Student: The target is a helix-turn-helix domain from an XRE-family transcriptional regulator, and the binder is a nanobody, numbered sequentially.

Target: MKEIGKMLKKARENIGKTQQQIADEAEVSRAYYADVERGRYTPSLKLLSRLGNLLNIDLNFLKENDGNTSI

Starting binder: QVQLVESGGGLVQAGDSLRLSCAASGRSISYYLIGWFRQALGKEREFVAVIVSNIDFTYYTDSVKGRFTISRDNAKNTVYLQMNSLKPEDTAVYYCASGTLLFFFSLNGLSGAAYWGQGTQVTVSS

Modelled complex:
Amino acid sequence: MKEIGKMLKKARENIGKTQQQIADEAEVSRAYYADVERGRYTPSLKLLSRLGNLLNIDLNFLKENDGNTSI
Amino acid sequence: QVQLVESGGGLVQAGDSLRLSCAASGRSISYYLIGWFRQALGKEREFVAVIVSNIDFTYYTDSVKGRFTISRDNAKNTVYLQMNSLKPEDTAVYYCASGTLLFFFSLNGLSGAAYWGQGTQVTVSS
Repeated sequence: MKEIGKMLKKARENIGKTQQQIADEAEVSRAYYADVERGRYTPSLKLLSRLGNLLNIDLNFLKENDGNTSI
Repeated sequence: QVQLVESGGGLVQAGDSLRLSCAASGRSISYYLIGWFRQALGKEREFVAVIVSNIDFTYYTDSVKGRFTISRDNAKNTVYLQMNSLKPEDTAVYYCASGTLLFFFSLNGLSGAAYWGQGTQVTVSS
């Protein structure tokens, strides 16, 4: 999906990281990650799961999933 | 735990507008991914729209593009779905959901984790 690649790029730029830095953290090649951002490939489910955390999209959801004791 | 409460549903005529609200309990909508699904009687639940609020990114299913707008008010911990030019085929129970990137961008929420609201009925008569 081309739109997911655009979203991923915007999220990466929002946290100030390069494609190389994200690719290294996600354990994929920079070339593959760049192609995902361009919309050439749909990211695998494994990659999507890692990117949610790495791009700070999922972070608060995962941290607060185990019952919230504050309002 | 996240609690999501939808409101704003109702009975309207074709061509009317309606605004749905999804209020999240807690200090803030720390969950950057909040969106809407809908389920018409006898049909499978389908994706409608999502906002990725930390980067102001929105995405819509094709059948609602140009008619529906998703937005967020951080001060109120609330996400809105503005529905314009409503059609009878928009009749459904609308569910607010919050979830992971995997949840929203895989096969209509078939993977990943999410919290769901209880739903609000929208009925559009011709």

How does it sit?

Tutor: Its CDR loops lie against a mostly helical face. CDR1 meets the target from Asn56 to Glu64, and CDR2 follows the N-terminal helix. From CDR3, Leu101, Leu102 and Phe105 cover a hydrophobic patch including target Met7, Leu45 and Leu48. All structures and outcomes here are computed predictions, unverified by measurement.

Student: Binder Tyr32 rests on target Asn56 and Ile57, while Ser98 grazes Phe61. Does the Y32N, S98T variant bind better?

Tutor: Yes, it is predicted to. Asn32 hydrogen-bonds to the backbone of target Ile57, and Thr98 meets Phe61, plausibly through its extra methyl. Either could help, and both carry forward as the baseline.

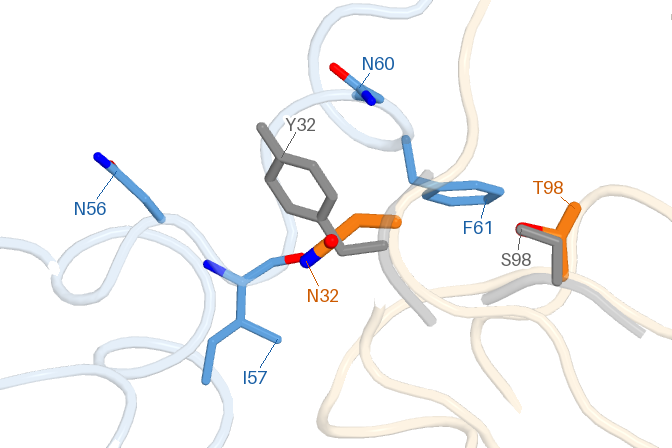
Y32N and S98T near target Asn56, Ile57 and Phe61, with old side chains gray, new ones orange and the target blue. These views use one predicted model apiece and draw its polar contacts as dashes; the text goes by what most predictions agree on, which may be fewer bonds.

Student: Binder Leu33 contacts target Ile57, and Ser106 brushes Leu45 and Leu48. Are L33I and S106T deleterious?

Tutor: Yes, in the prediction. Ile33 still meets target Ile57 and Thr106 settles against Leu45, so the contacts don't explain the decline.

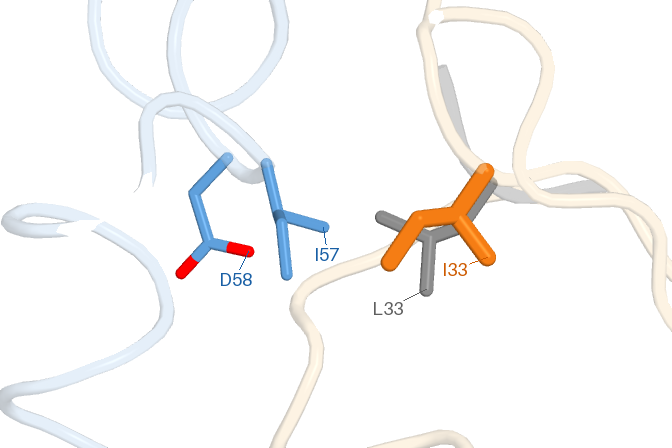
L33I beside target Ile57 and Asp58.

Student: Binder Gly112 has no consistent contact, and Ala113 skims target Phe61. What happens to binding with G112I and A113W?

Tutor: It likely falls sharply, and no reliable pose emerges. Two bulky replacements may crowd CDR3 or distort its backbone.

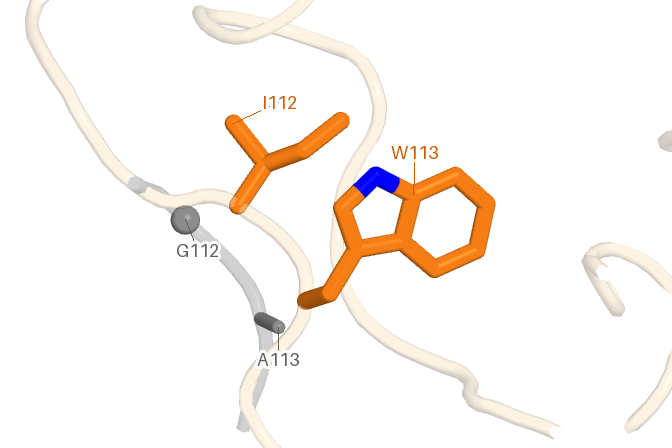
G112I and A113W, overlaid on the baseline pose.

Student: Binder Thr98 and Thr100 both touch target Phe61, and Thr100 also meets Asp58. After T98R and T100N, how well does it bind?

Tutor: Probably less well. Arg98 makes no lasting contact, Asn100 keeps only target Asp58, and binder Tyr115 also leaves Phe61. That ring seems to prefer nonpolar surface, which threonine's methyl supplies.

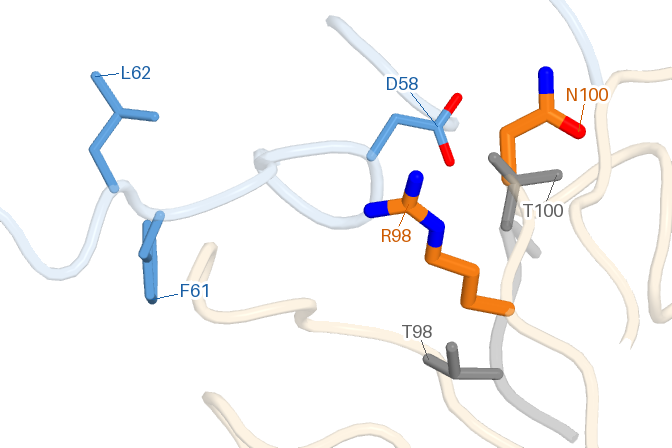
T98R and T100N near target Asp58, Phe61 and Leu62.

Student: Binder Ile55 lies against target Met7, Lys10, Ala11 and Asn14, while Ala114 grazes Phe61. Is the I55S, A114F variant a better binder?

Tutor: No, it is predicted to be much poorer, with no dependable pose. Serine may leave that helix surface uncovered, though the added phenylalanine could also interfere.

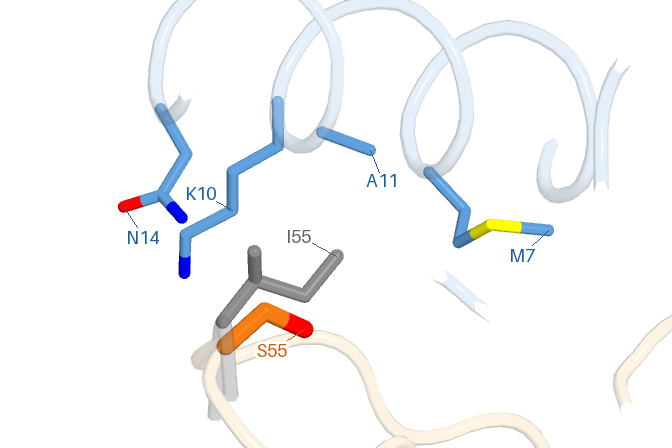
I55S overlaid on the baseline pose, near target Met7, Lys10, Ala11 and Asn14.

Student: Binder Val52 only brushes target Met7 and Ile57, and Ile55 sits on the N-terminal helix. Are V52I and I55L deleterious?

Tutor: No, the pair is predicted to be advantageous and joins the baseline. Ile52 reaches target Met7. Leu55 keeps Met7, Ala11 and the backbone hydrogen bond to Lys10, trading packing against Lys10 and Asn14 for Ile57. Together they may fill the hydrophobic space between Met7 and Ile57 better.

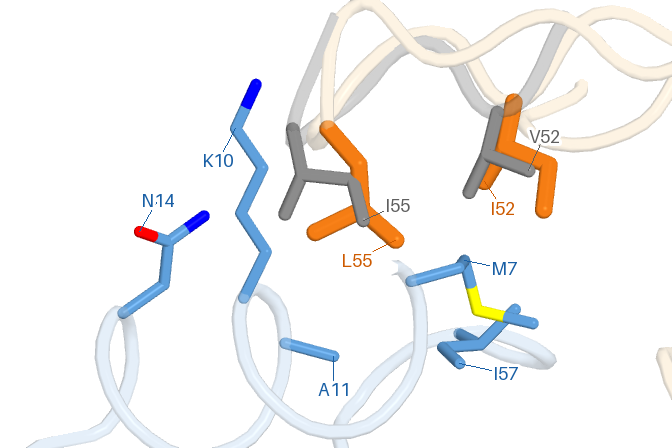
V52I and I55L near target Met7, Ala11 and Ile57.

Student: Binder Arg27 touches target Glu64, and Tyr59 lies on Glu3 and Ile4. What happens to binding with R27Q and Y59K?

Tutor: It likely drops steeply, and the pose moves. Gln27 retains target Glu64, but Lys59 finds no stable partner, despite the acidic Glu3. Binder Lys65 loses its salt bridge to Glu3, and CDR2 loses hydrogen bonds. The tyrosine ring may have steadied this edge.

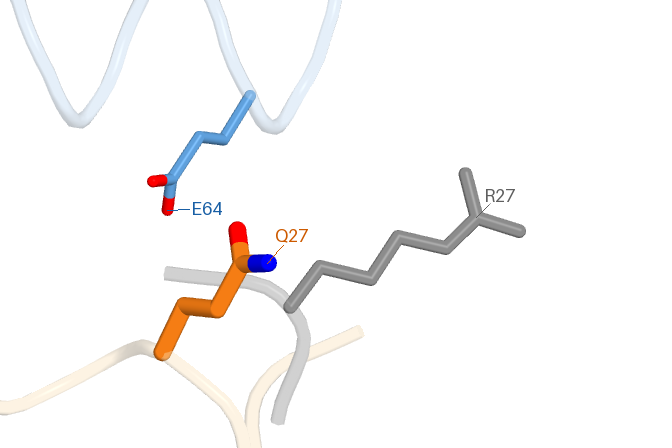
R27Q beside target Glu64, with the old binder overlaid on the new pose.

Student: Binder Asn54 hydrogen-bonds to the backbone of target Asn56, and Arg27 meets Glu64. After R27K and N54F, how well does it bind?

Tutor: Probably less well. Phe54 touches target Ile57, but its ring cannot replace the hydrogen bond. Lys27 and binder Tyr31 both lose Glu64, so keeping the charge doesn't guarantee that contact.

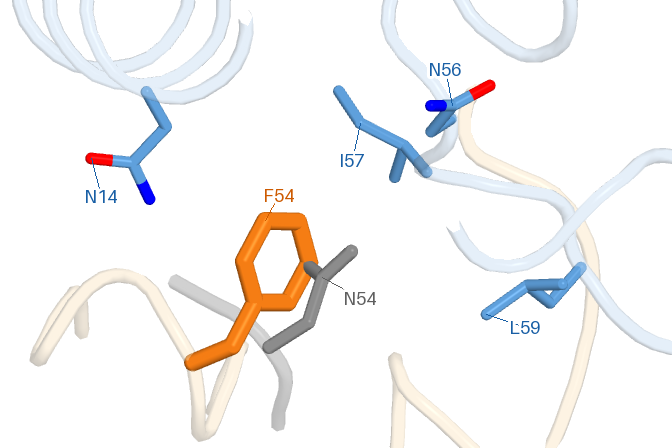
N54F near target Asn14, Asn56 and Ile57.

Student: Binder Leu55 contacts target Met7, Ala11 and Ile57, while Phe105 covers Ile4, Met7 and Leu48. Is the L55I, F105L variant better?

Tutor: No, it is modelled as poorer. Ile55 swaps target Ile57 for packing on Lys10 and Asn14, and the smaller Leu105 misses Met7. Either change could loosen the hydrophobic fit.

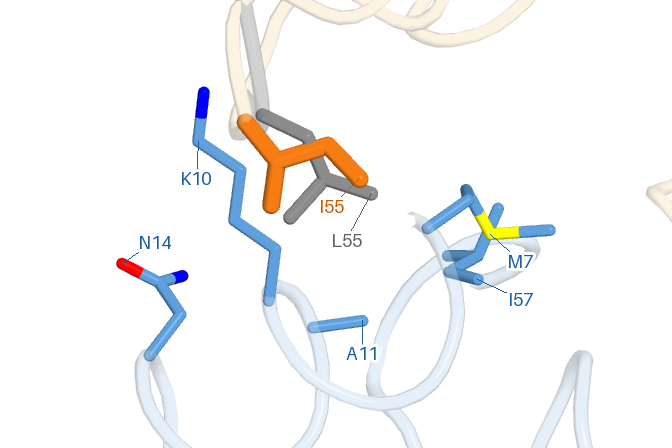
L55I near target Met7, Lys10, Asn14 and Ile57.

Student: Binder Leu102 sits against target Leu45, Leu48 and Ser49, and Ser106 skims Leu45. Are L102Y and S106N deleterious?

Tutor: Yes, they are expected to be. Asn106 contacts target Leu45, but Tyr102 loses Leu48. A flat ring may fit between those leucines less well than a branched side chain.

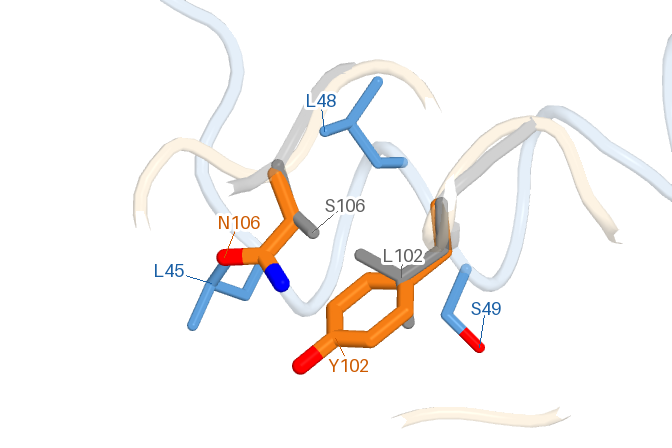
L102Y and S106N near target Leu45, Leu48 and Ser49.

Student: Binder Leu33 touches target Ile57, and Leu102 covers Leu45, Leu48 and Ser49. What happens to binding with L33F and L102T?

Tutor: It likely plunges, leaving no trustworthy pose. Phenylalanine may be too large at 33, or threonine too short and polar at 102.

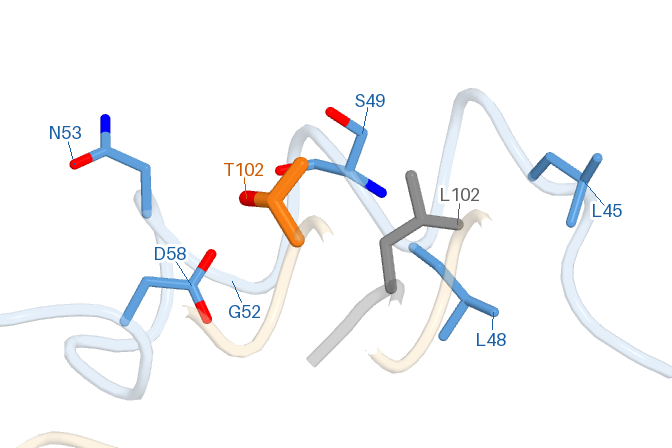
L102T overlaid on the baseline pose, near target Leu45, Leu48 and Ser49.

Student: Binder Gly26 has no regular contact, and Ile52 meets target Met7. After G26M and I52V, how well does it bind?

Tutor: Probably less well, in an altered pose. Met26 finds no partner, Val52 loses target Met7, and binder Arg27 and Tyr31 leave Glu64. Isoleucine's extra reach may matter, but replacing the glycine could also disturb CDR1.

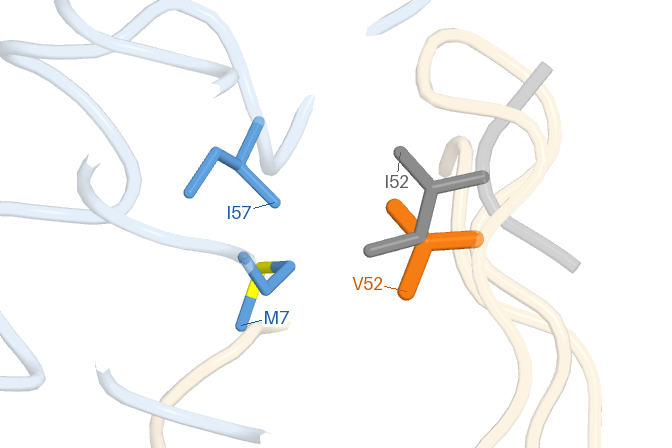
I52V near target Met7 and Ile57.

Student: Binder Leu55 spans target Met7, Ala11 and Ile57, while Ser106 brushes Leu45. Is the L55I, S106N variant better?

Tutor: No, the prediction is poorer. Ile55 again loses target Ile57, Asn106 only grazes Leu45, and binder Lys65 loses its salt bridge. This hints that leucine suits 55, although L55I never appears alone.

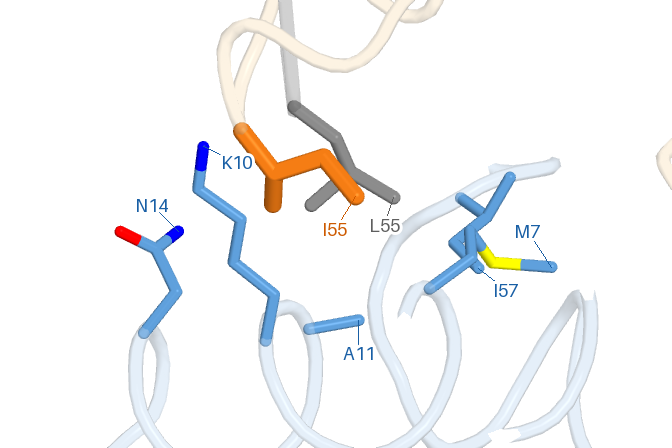
L55I near target Met7, Ala11, Asn14 and Ile57.

Student: Binder Arg27 meets target Glu64. Leu101 nestles among target Met7, Leu48, Leu51, Gly52 and Ile57, with a backbone hydrogen bond to Asp58. Are R27L and L101R deleterious?

Tutor: Yes, severely so in the prediction, with no convincing pose. Burying arginine's charge in that hydrophobic pocket is the likelier cause, though R27L may contribute.

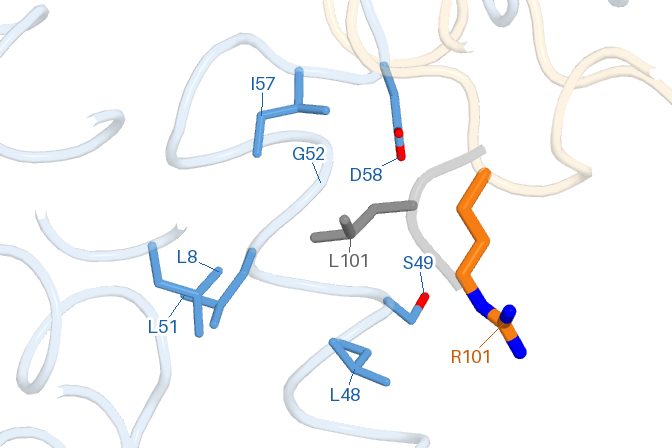
L101R overlaid on the baseline pose, near target Leu48, Leu51, Gly52 and Ile57.

Student: Binder Tyr59 rests on target Glu3 and Ile4, and Phe105 on Ile4, Met7 and Leu48. What happens to binding with Y59R and F105Q?

Tutor: It likely declines greatly, and the pose becomes uncertain. Both edits replace rings with flexible polar chains, which probably cover target Ile4 and its neighbours poorly.

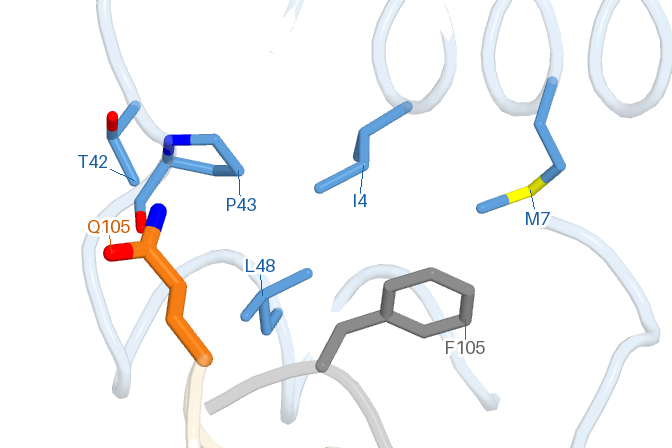
F105Q overlaid on the baseline pose, near target Ile4, Met7 and Leu48.

Student: Binder Ser106 grazes target Leu45, while Tyr115 touches Phe61 and hydrogen-bonds to Asn65. After S106G and Y115I, how well does it bind?

Tutor: Probably about as well as before. Ile115 keeps target Phe61 but loses Asn65, while binder Leu107 gains Leu45. The hydrogen bond may be dispensable, or the changes may offset each other. The baseline stays.

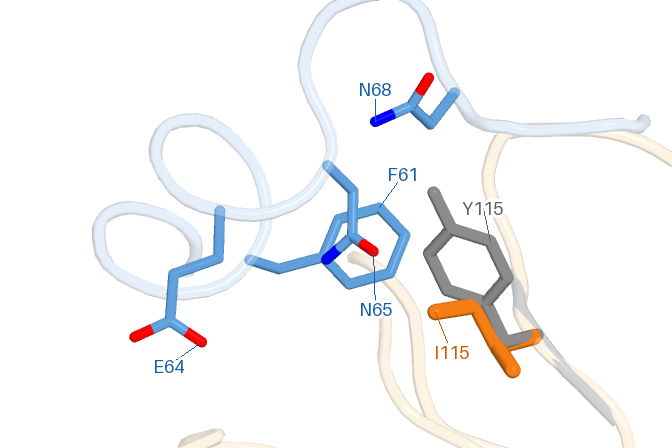
Y115I near target Phe61 and Asn65.

Student: Binder Gly26 lacks a steady partner, and Phe105 contacts target Ile4, Met7 and Leu48. Is the G26I, F105Y variant better?

Tutor: No, it is predicted to be far poorer, and the pose changes. Ile26 makes no lasting contact, and Tyr105 gains target Met1 and Leu45 but loses Met7. The hydroxyl may suit this greasy patch badly. However, binder Arg27 and Tyr31 leave Glu64, as with G26M, so losing the glycine is also suspect.

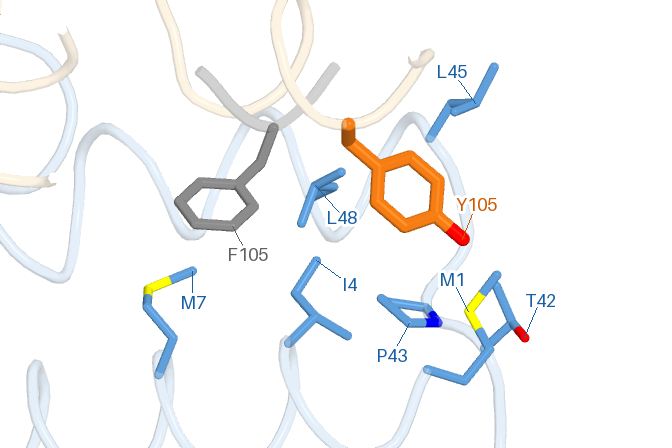
F105Y near target Met1, Ile4, Met7, Leu45 and Leu48.

Student: Binder Leu33 lies on target Ile57, and Leu102 on Leu45, Leu48 and Ser49. Are L33R and L102W deleterious?

Tutor: Yes, the predicted loss is large, with no credible pose. Arginine would bring charge to a nonpolar contact, and tryptophan may be too bulky for leucine's place.

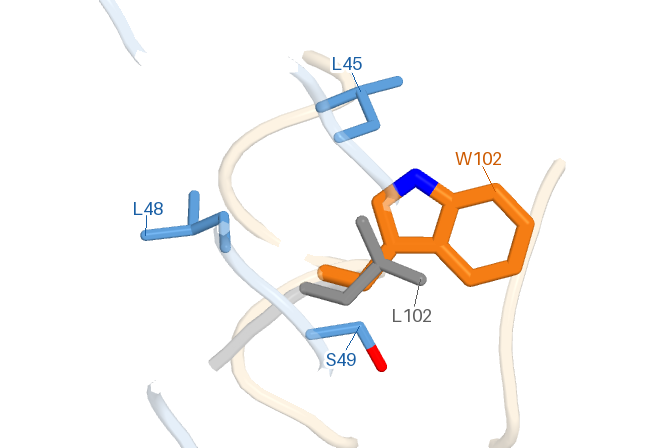
L102W overlaid on the baseline pose, near target Leu45, Leu48 and Ser49.

Student: Which design is best overall?

Tutor: The one carrying Y32N, S98T, V52I and I55L. It is predicted to bind far better than the start, with a confidently modelled interface.

Final binder: QVQLVESGGGLVQAGDSLRLSCAASGRSISYNLIGWFRQALGKEREFVAVIISNLDFTYYTDSVKGRFTISRDNAKNTVYLQMNSLKPEDTAVYYCATGTLLFFFSLNGLSGAAYWGQGTQVTVSS

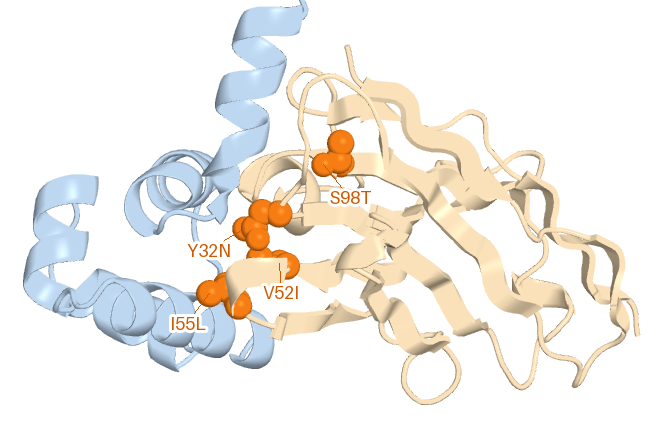
The final complex, with the target pale blue, the binder pale orange and side chains that differ from the start as orange spheres.

Student: What does this target want from a binder?

Tutor: The predictions favor closely fitted hydrophobic side chains at the centre. Binder Leu101 fills the main pocket, Leu102 covers target Leu45 and Leu48, and Phe105 spans Ile4, Met7 and Leu48. Binder Leu33, Ile52 and Leu55 add aliphatic packing around target Met7 and Ile57, while small threonines at 98 and 100 suit Phe61.

At the rim, they favor binder Asn32 and Asn54 for hydrogen bonds to the target backbone, Arg27 beside target Glu64, and Tyr59 and Lys65 at target Glu3. Position 115 seems more tolerant.

They disfavor charged or polar replacements in the hydrophobic centre, rings at 33 or 102, positive chains at 59, and added bulk at 26 or 112 to 114. Because the edits come in pairs, each single-position preference remains an inference.